The surface covered by the binder was a largely helical face of YlbF, a cell fate regulator of the YheA/YmcA/DUF963 family from Anaerobranca. It mixed exposed aliphatic and aromatic side chains with amides and many charged residues.

Target sequence: MNIYDKAYELAKSLKELPEYKEYQRLAEIIKKDSNTLEILLDFRKKNYEIQKMQLAGKTVDPKKIEEGKKLYEIIKLNKYANDFLAMEYRLGKIILDLQRILGESIKMEFPVEDITH

Starting binder, a 118-residue nanobody: QVQLQESGGGLVQAGGSLRLSCAASGTIDSINTMGWYRQAPGKERELVAGIFRDGSTKYADSVKSRFTISRDNAKNTVYLQMNSLKPEDTAVYYCAALLMRYFSELYWGQGTQVTVSS

Predicted complex (target, then binder):
């Protein structure tokens, strides 16, 4: 049994996920609606900028987070955008769970002495 | 909602060690990242160490090789083992969690003081 054959089987299974198929279908629908696409891209940009600041340890103005949450509520009124974001979240969680499973499977720690003594 | 409880801070002499703990409770299934930040007097809060859901880690250059972040998933607890402590490590250490959600707030613990004496 080849480990890479198993990896390709997993990749094939990922492509067959209903979440992935729906994600792709919704993306094509949204691309044809320029108003929905523009709002969704603005939403994603704003979320990215906030996460970038948070991971750098910087204080984010709570009003910016609240504005993003309000924008999210507006986007959820659009069925295609809401369903797209739901699929994106579910796919993201699946990918992170797979990464966790693989990362916990073997431990590649090489003990070294602290040479700064 | 996520709640973070820190413990393990204190006073230690230079060269010593401390182990910080941060227990998470509440809606923990959506936590993407947990980590430790610190803030020395008059300085901005800075990332010390983070651990991602996949087990990968990130360290500030100033603590690399001396500090180790680890996680016990069964206890939903993240640890910071701090070895070879220096006076410049003196700060309030904060546990933080970021949820896998759009426009999520960064959740903070109350902080624990670490003081390293010469």
């Amino acid at each position: 049994m080849n480990i890479y054959d198993k990896a390709y089987e997993l990749a094939k299974s990922l492509k067959e996920l209903p979440e992935y198929k729906e994600y792709q279908r919704l993306a094509e629908i949204i691309k044809k609606d320029s108003n929905t696409l523009e709002i969704l891209l603005d939403f994603r940009k704003k979320n990215y900028e906030i996460q970038k600041m948070q991971l750098a340890g910087k204080t984010v103005d709570p009003k910016k987070i609240e504005e993003g949450k309000k924008l999210y509520e507006i986007i959820k009124l659009n069925k295609y955008a809401n369903d797209f974001l739901a699929m994106e979240y579910r796919l993201g969680k699946i990918i992170l769970d797979l990464q966790r499973i693989l990362g916990e499977s073997i431990k590649m720690e090489f003990p070294v002495e602290d040479i700064t003594h | 909602q996520v709640q973070l409880q820190e413990s393990g801070g204190g006073l230690v002499q230079a060269g010593g060690s401390l182990r910080l703990s941060c227990a998470a409770s509440g809606t923990i299934d959506s936590i993407n990242t947990m980590g430790w930040y610190r803030q020395a007097p008059g300085k901005e809060r800075e990332l010390v160490a983070g651990i991602f859901r996949d087990g990968s880690t990130k360290y500030a250059d100033s603590v690399k090789s001396r500090f180790t972040i680890s996680r016990d998933n069964a206890k939903n607890t993240v640890y910071l083992q701090m070895n070879s402590l220096k006076p410049e490590d003196t700060a309030v250490y904060y546990c933080a969690a970021l949820l896998m959600r759009y426009f999520s707030e960064l959740y903070w613990g109350q902080g624990t003081q670490v003081t390293v004496s010469s």

Residues were numbered sequentially along each chain, not by an antibody scheme. Every effect reported here rested on a model's rating of a predicted interface, so structures and outcomes alike were computed rather than measured. Each mutant was made from, and compared with, the working design, meaning the best one up to that point.

The first mutant changed serine 104 to leucine in CDR3. The starting nanobody could not be placed reliably on the target, so the serine had no assignable contacts. Predicted binding was reduced. The mutant's placement was also uncertain, leaving the loss unexplained.

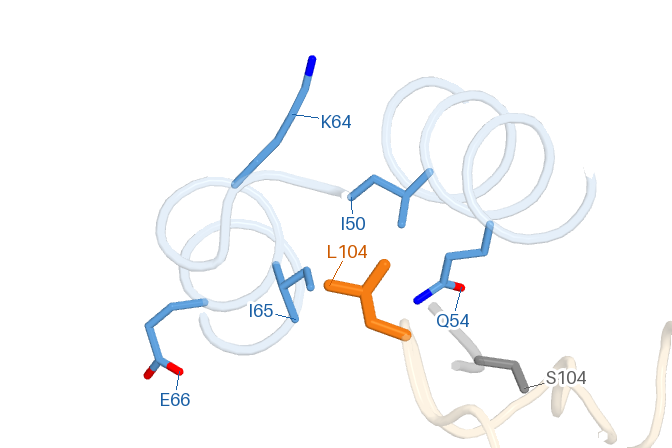
Serine 104 (gray) to leucine (orange), with target Ile50, Gln54, Lys64, Ile65 and Glu66 in blue. The close-ups each come from a single predicted structure, whose polar contacts are dashed; the description keeps to bonds found in a majority of the models.

Leucine 98 to isoleucine and tyrosine 102 to isoleucine were made together, at CDR3 positions whose partners were likewise undefined. The pair reduced predicted binding. No dependable binding mode emerged, and the effects of the two mutations could not be separated.

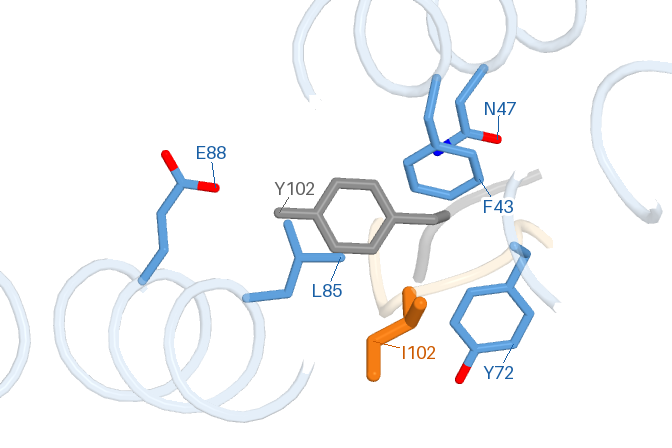
Tyrosine 102 to isoleucine, with target Phe43, Asn47, Tyr72, Leu85 and Glu88.

Serine 104 to arginine put a long cationic side chain in place of the serine, still without known contacts. Predicted binding was reduced, and the complex remained too uncertain to suggest why. The starting sequence stayed the working design.

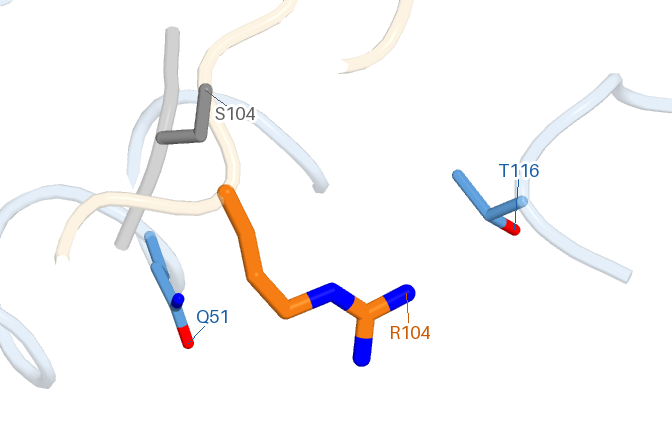
Serine 104 to arginine near target Gln51 and Thr116, with the old binder superposed on the new pose.

In CDR1, serine 30 to leucine replaced another small polar residue with no defined partner. Predicted binding improved, and this mutant became the working design. The nanobody now took a credible position, with Leu30 against target Lys93. The leucine probably offered a nonpolar surface to the hydrocarbon stem of that lysine.

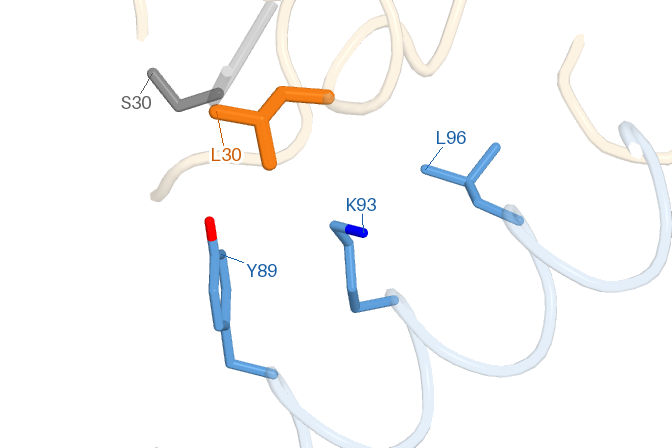
Serine 30 to leucine, with target Tyr89, Lys93 and Leu96.

Phenylalanine 103 to methionine altered a CDR3 residue that sat among target Phe43, Lys46, Asn47, Ile50 and Gly68 and made a backbone hydrogen bond to Asn47. Predicted binding was greatly reduced, and the binder lost its defined position. A flexible thioether presumably could not fill this site as a flat, rigid ring did.

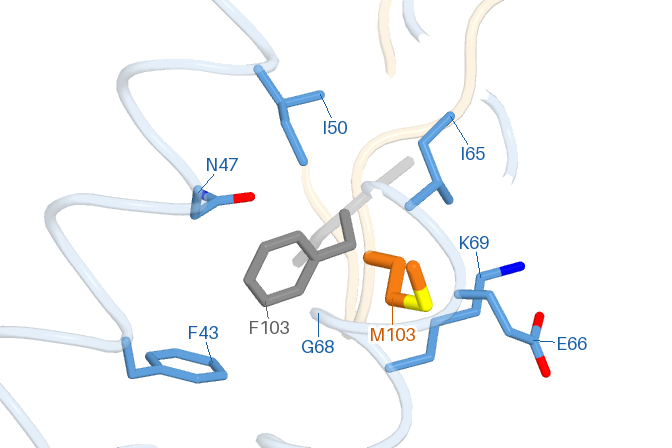
Phenylalanine 103 to methionine, superposed on the earlier pose, with target Phe43, Asn47, Ile50 and Gly68.

Arginine 101 to asparagine shortened a CDR3 side chain that only grazed target Asn47 and Gln51. Predicted binding was essentially unchanged, and the mutation was not kept. Asn101 formed a hydrogen bond to target Tyr89, apparently trading one minor interaction for another.

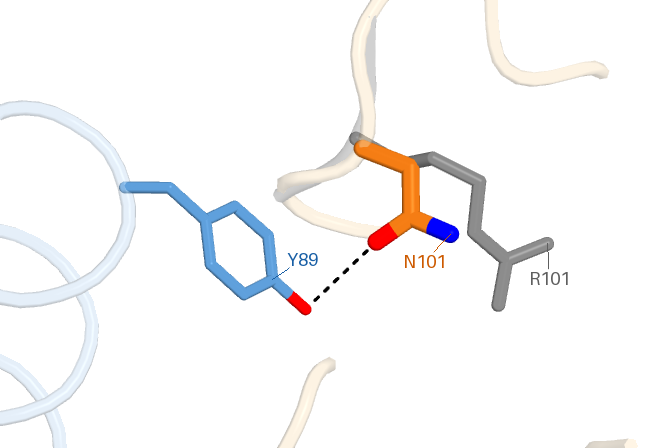
Arginine 101 to asparagine, with target Tyr89.

The next mutant combined phenylalanine 52 to glycine in CDR2 with glutamate 105 to threonine in CDR3. Phe52 had rested on target Leu55, while Glu105 had made marginal contact with target Gln54, Ile65 and Lys69. Predicted binding was reduced, and no reliable complex was obtained. Uncovering Leu55 or removing a negative charge near Lys69 could each have contributed.

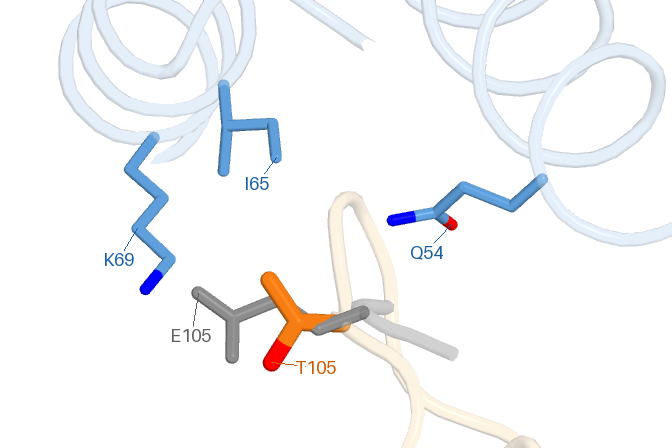
Glutamate 105 to threonine, with target Gln54, Ile65 and Lys69.

Phenylalanine 103 to tyrosine added a hydroxyl to the ring lodged by target Phe43, Ile50 and Gly68. This sharply reduced predicted binding and left the binder's position unresolved. Aromatic character was evidently insufficient, perhaps because the site had neither room nor a hydrogen-bonding partner for the hydroxyl.

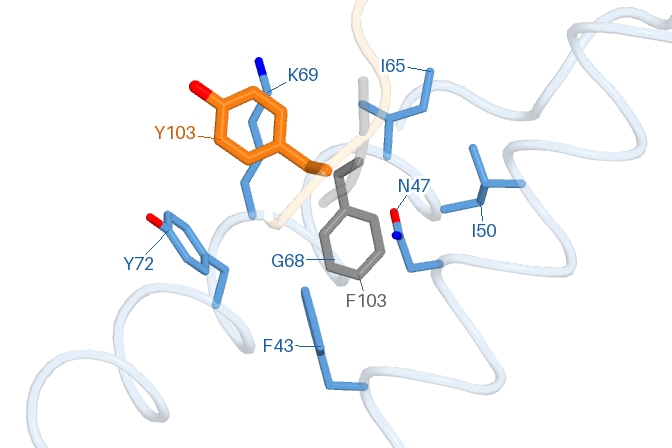
Phenylalanine 103 to tyrosine, with target Phe43, Ile50, Gly68 and Tyr72.

Phenylalanine 103 to leucine exchanged the same ring, in the same site, for a branched aliphatic group. A large reduction in predicted binding followed, with no trustworthy contacts to inspect. Together with methionine, this suggested that the site required a particular size and shape as well as hydrophobicity.

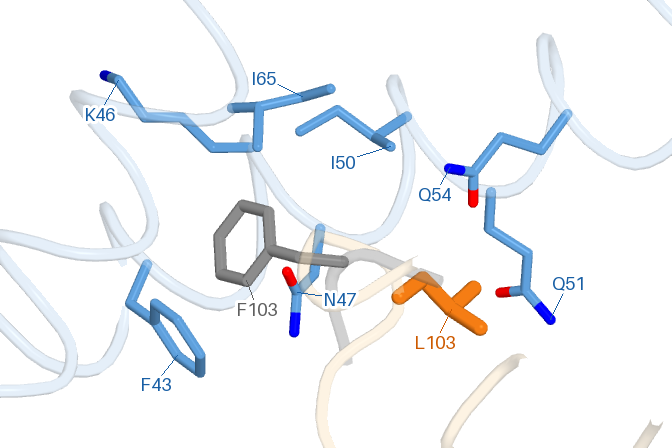
Phenylalanine 103 to leucine, with target Phe43, Lys46, Asn47 and Ile50.

Leucine 106 to methionine changed a CDR3 residue that lay against target Gln54. Predicted binding was greatly improved, and the mutation joined Leu30 in the working design. Met106 still touched Gln54, and the new contacts arose elsewhere: the binder's framework Arg45 hydrogen-bonded to the backbone of target Gly57, and its Leu98 reached target Leu55. The unbranched side chain may have let the nanobody settle more closely around the end of this target helix.

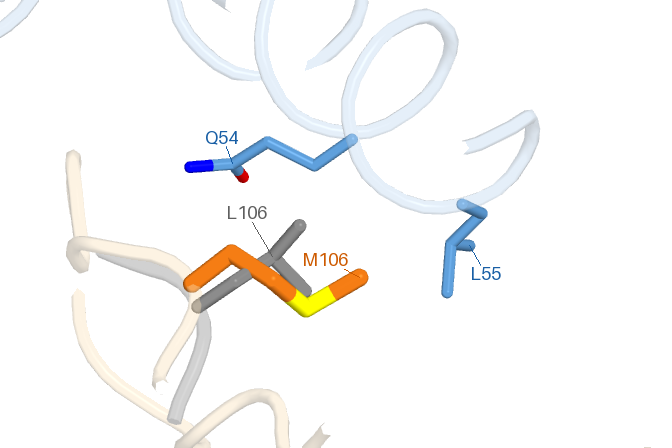
Leucine 106 to methionine, with target Gln54 and Leu55.

Methionine 100 to leucine was made where CDR3 covered target Tyr89, Gly92, Lys93 and Leu96. It left predicted binding about the same, and methionine was retained. Leucine touched the same residues, consistent with a patch that accepted either of these similarly sized nonpolar side chains.

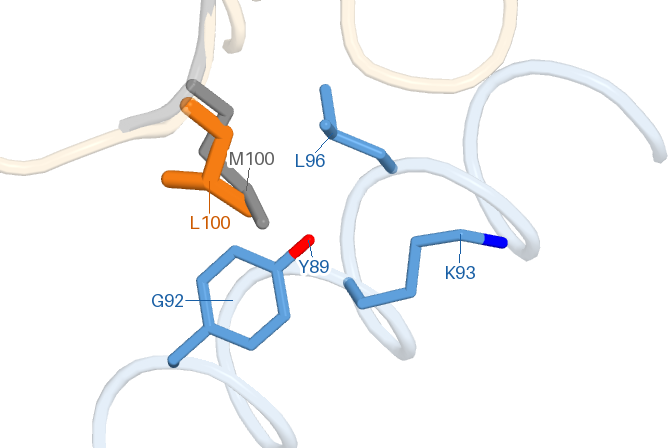
Methionine 100 to leucine, with target Tyr89, Gly92, Lys93 and Leu96.

Leucine 98 to phenylalanine was paired with glutamate 105 to tyrosine. In the working design, Leu98 contacted target Gln51 and Leu55, and Glu105 lay on target Ile65. Predicted binding was strongly reduced, and the model no longer settled on a binding mode. One or both rings may have crowded the interface, although neither mutation was tested alone.

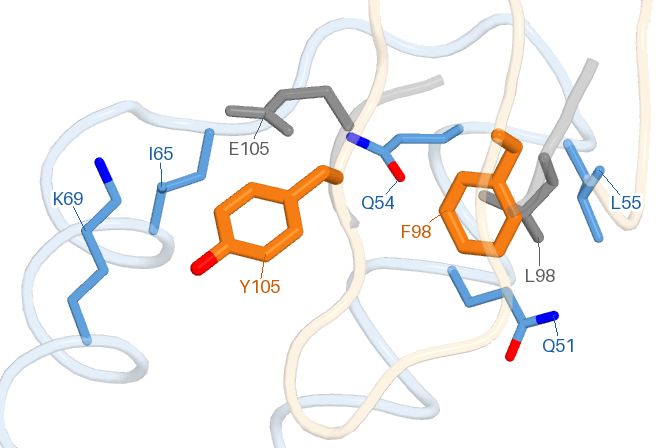
Leucine 98 to phenylalanine and glutamate 105 to tyrosine, with target Gln51, Gln54, Leu55, Ile65 and Lys69.

Phenylalanine 103 to serine placed a small polar group where the ring still met target Phe43, Lys46, Asn47, Ile50 and Gly68. The reduction in predicted binding was large, and the placement became unreliable. Serine would probably have left most of the site empty.

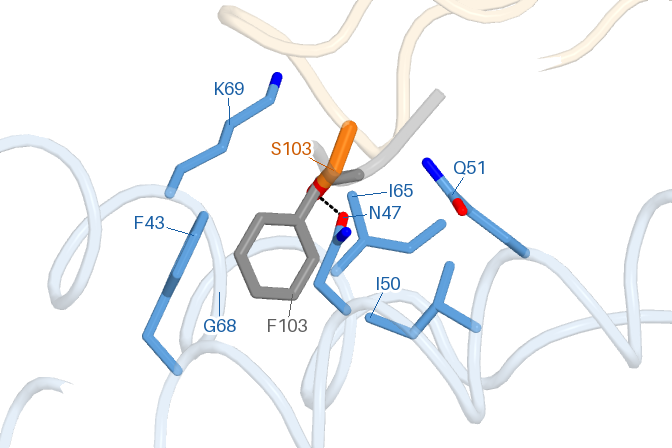
Phenylalanine 103 to serine, with target Phe43, Asn47, Ile50 and Gly68.

Arginine 53 to serine in CDR2 accompanied phenylalanine 103 to aspartate. Arg53 had lain along target Leu96 and Arg100, and Phe103 had occupied its site beside target Phe43 and Ile50. Predicted binding was greatly reduced, without an interpretable complex. A carboxylate would be costly to bury, and the other substitutions at 103 suggested that losing the ring could suffice, but the share due to Ser53 was unknown.

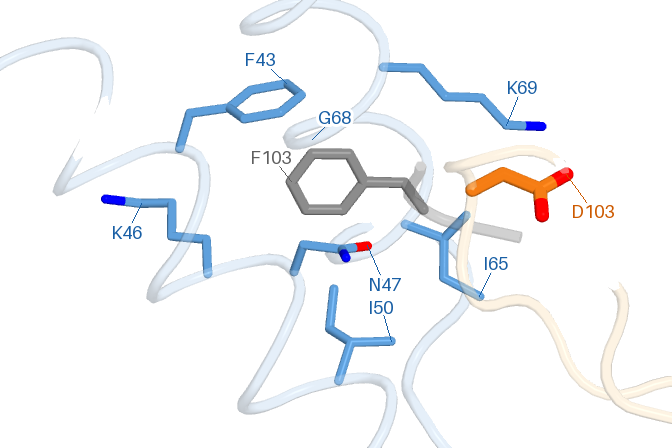
Phenylalanine 103 to aspartate, superposed on the earlier pose, with target Phe43, Lys46, Asn47 and Ile50.

Methionine 100 to asparagine introduced a short amide over target Tyr89, Gly92, Lys93 and Leu96. The mutant showed reduced predicted binding. Asn100 only brushed Tyr89 and Leu96, and the hydrogen bond from binder Arg45 to target Gly57 disappeared. Unlike leucine, asparagine was probably too polar to sit closely on this patch.

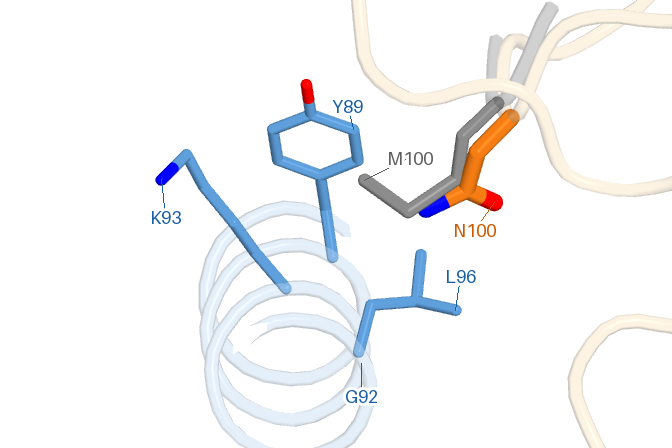
Methionine 100 to asparagine, with target Tyr89, Gly92, Lys93 and Leu96.

Threonine 33 to tyrosine in CDR1 was combined with methionine 100 to phenylalanine. Thr33 had touched target Leu55, and Met100 the patch around target Gly92. Predicted binding was improved, and both mutations entered the working design. Tyr33 stayed on Leu55, while Phe100 covered target Tyr89, Gly92 and Leu96 but no longer Lys93. Binder Phe52 regained contact with Leu55, and Leu98 shifted from target Gln51 to Gln54. The rings plausibly enclosed Leu55 better and suited the flat surface left by the glycine, but neither could be credited separately.

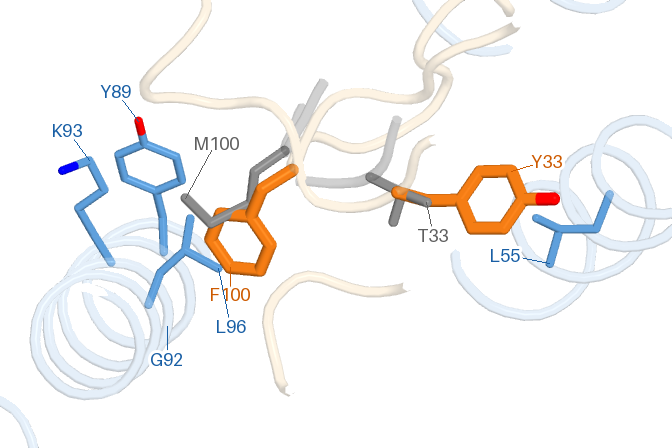
Threonine 33 to tyrosine and methionine 100 to phenylalanine, with target Leu55, Tyr89, Gly92, Lys93 and Leu96.

Serine 104 to methionine enlarged a residue that now made a backbone hydrogen bond to target Gln54. Predicted binding was sharply reduced. Met104 lay against target Asn47 and Gln51 instead, and other contacts rearranged. Binder Tyr102 lost its hydrogen bond to target Glu88, gaining a backbone bond to Asn47 and a contact with target Ala86. Binder Leu98 moved from Gln54 back to Gln51, and Phe52 left target Leu55. As leucine and arginine had also been unfavorable here, a bulky residue at 104 probably disturbed the seating of CDR3.

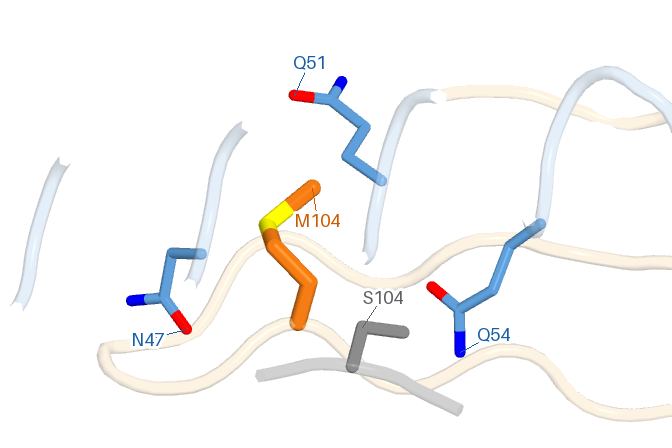
Serine 104 to methionine, with target Asn47, Gln51 and Gln54.

The best design overall carried serine 30 to leucine, threonine 33 to tyrosine, methionine 100 to phenylalanine and leucine 106 to methionine. Its predicted binding was greatly improved over the start, and its interface was modelled with confidence.

Final sequence: QVQLQESGGGLVQAGGSLRLSCAASGTIDLINYMGWYRQAPGKERELVAGIFRDGSTKYADSVKSRFTISRDNAKNTVYLQMNSLKPEDTAVYYCAALLFRYFSEMYWGQGTQVTVSS

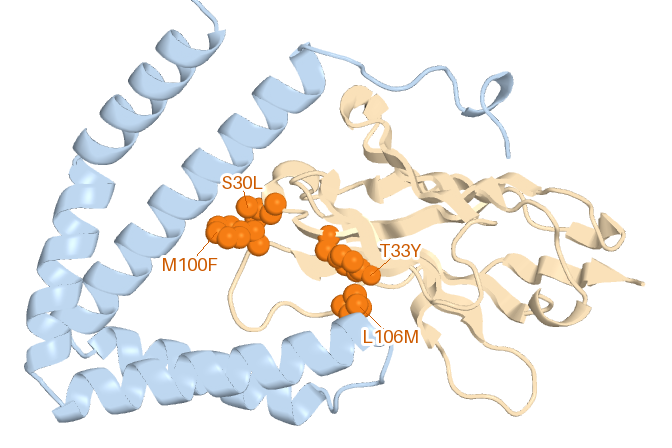
The whole final complex, with the target in pale blue, the binder in pale orange and the mutated side chains as orange spheres.

Taken together, the predictions favored a binder that met three parts of this target with well-fitted nonpolar side chains. The site formed by target Phe43, Lys46, Asn47, Ile50 and Gly68 called for phenylalanine at binder position 103, where even tyrosine, leucine and methionine were poor substitutes. The helix end at target Gln54 to Gly57 was best served by methionine at 106, with binder Tyr33, Tyr37, Phe52 and Leu98 gathered around target Leu55, and framework Tyr37 and Arg45 bonding to the target backbone. The patch from target Tyr89 to Leu96 favored leucine over serine at binder position 30 and a hydrophobic residue at 100, where methionine and leucine were equivalent and phenylalanine was part of an improved pair.

Polar contacts supplemented this core in the final model. Binder Tyr102 hydrogen-bonded to target Arg44 and Glu88, and binder Glu105 and Arg19 formed salt bridges with target Lys69 and Glu113, respectively, although none of these was tested in isolation. Binder position 101 accepted either arginine or asparagine. The predictions argued against replacing Phe103, enlarging Ser104 or placing a short polar residue at 100, and, on the evidence of double mutants only, against the paired changes tried at 98 and 102, 52 and 105, and 98 and 105.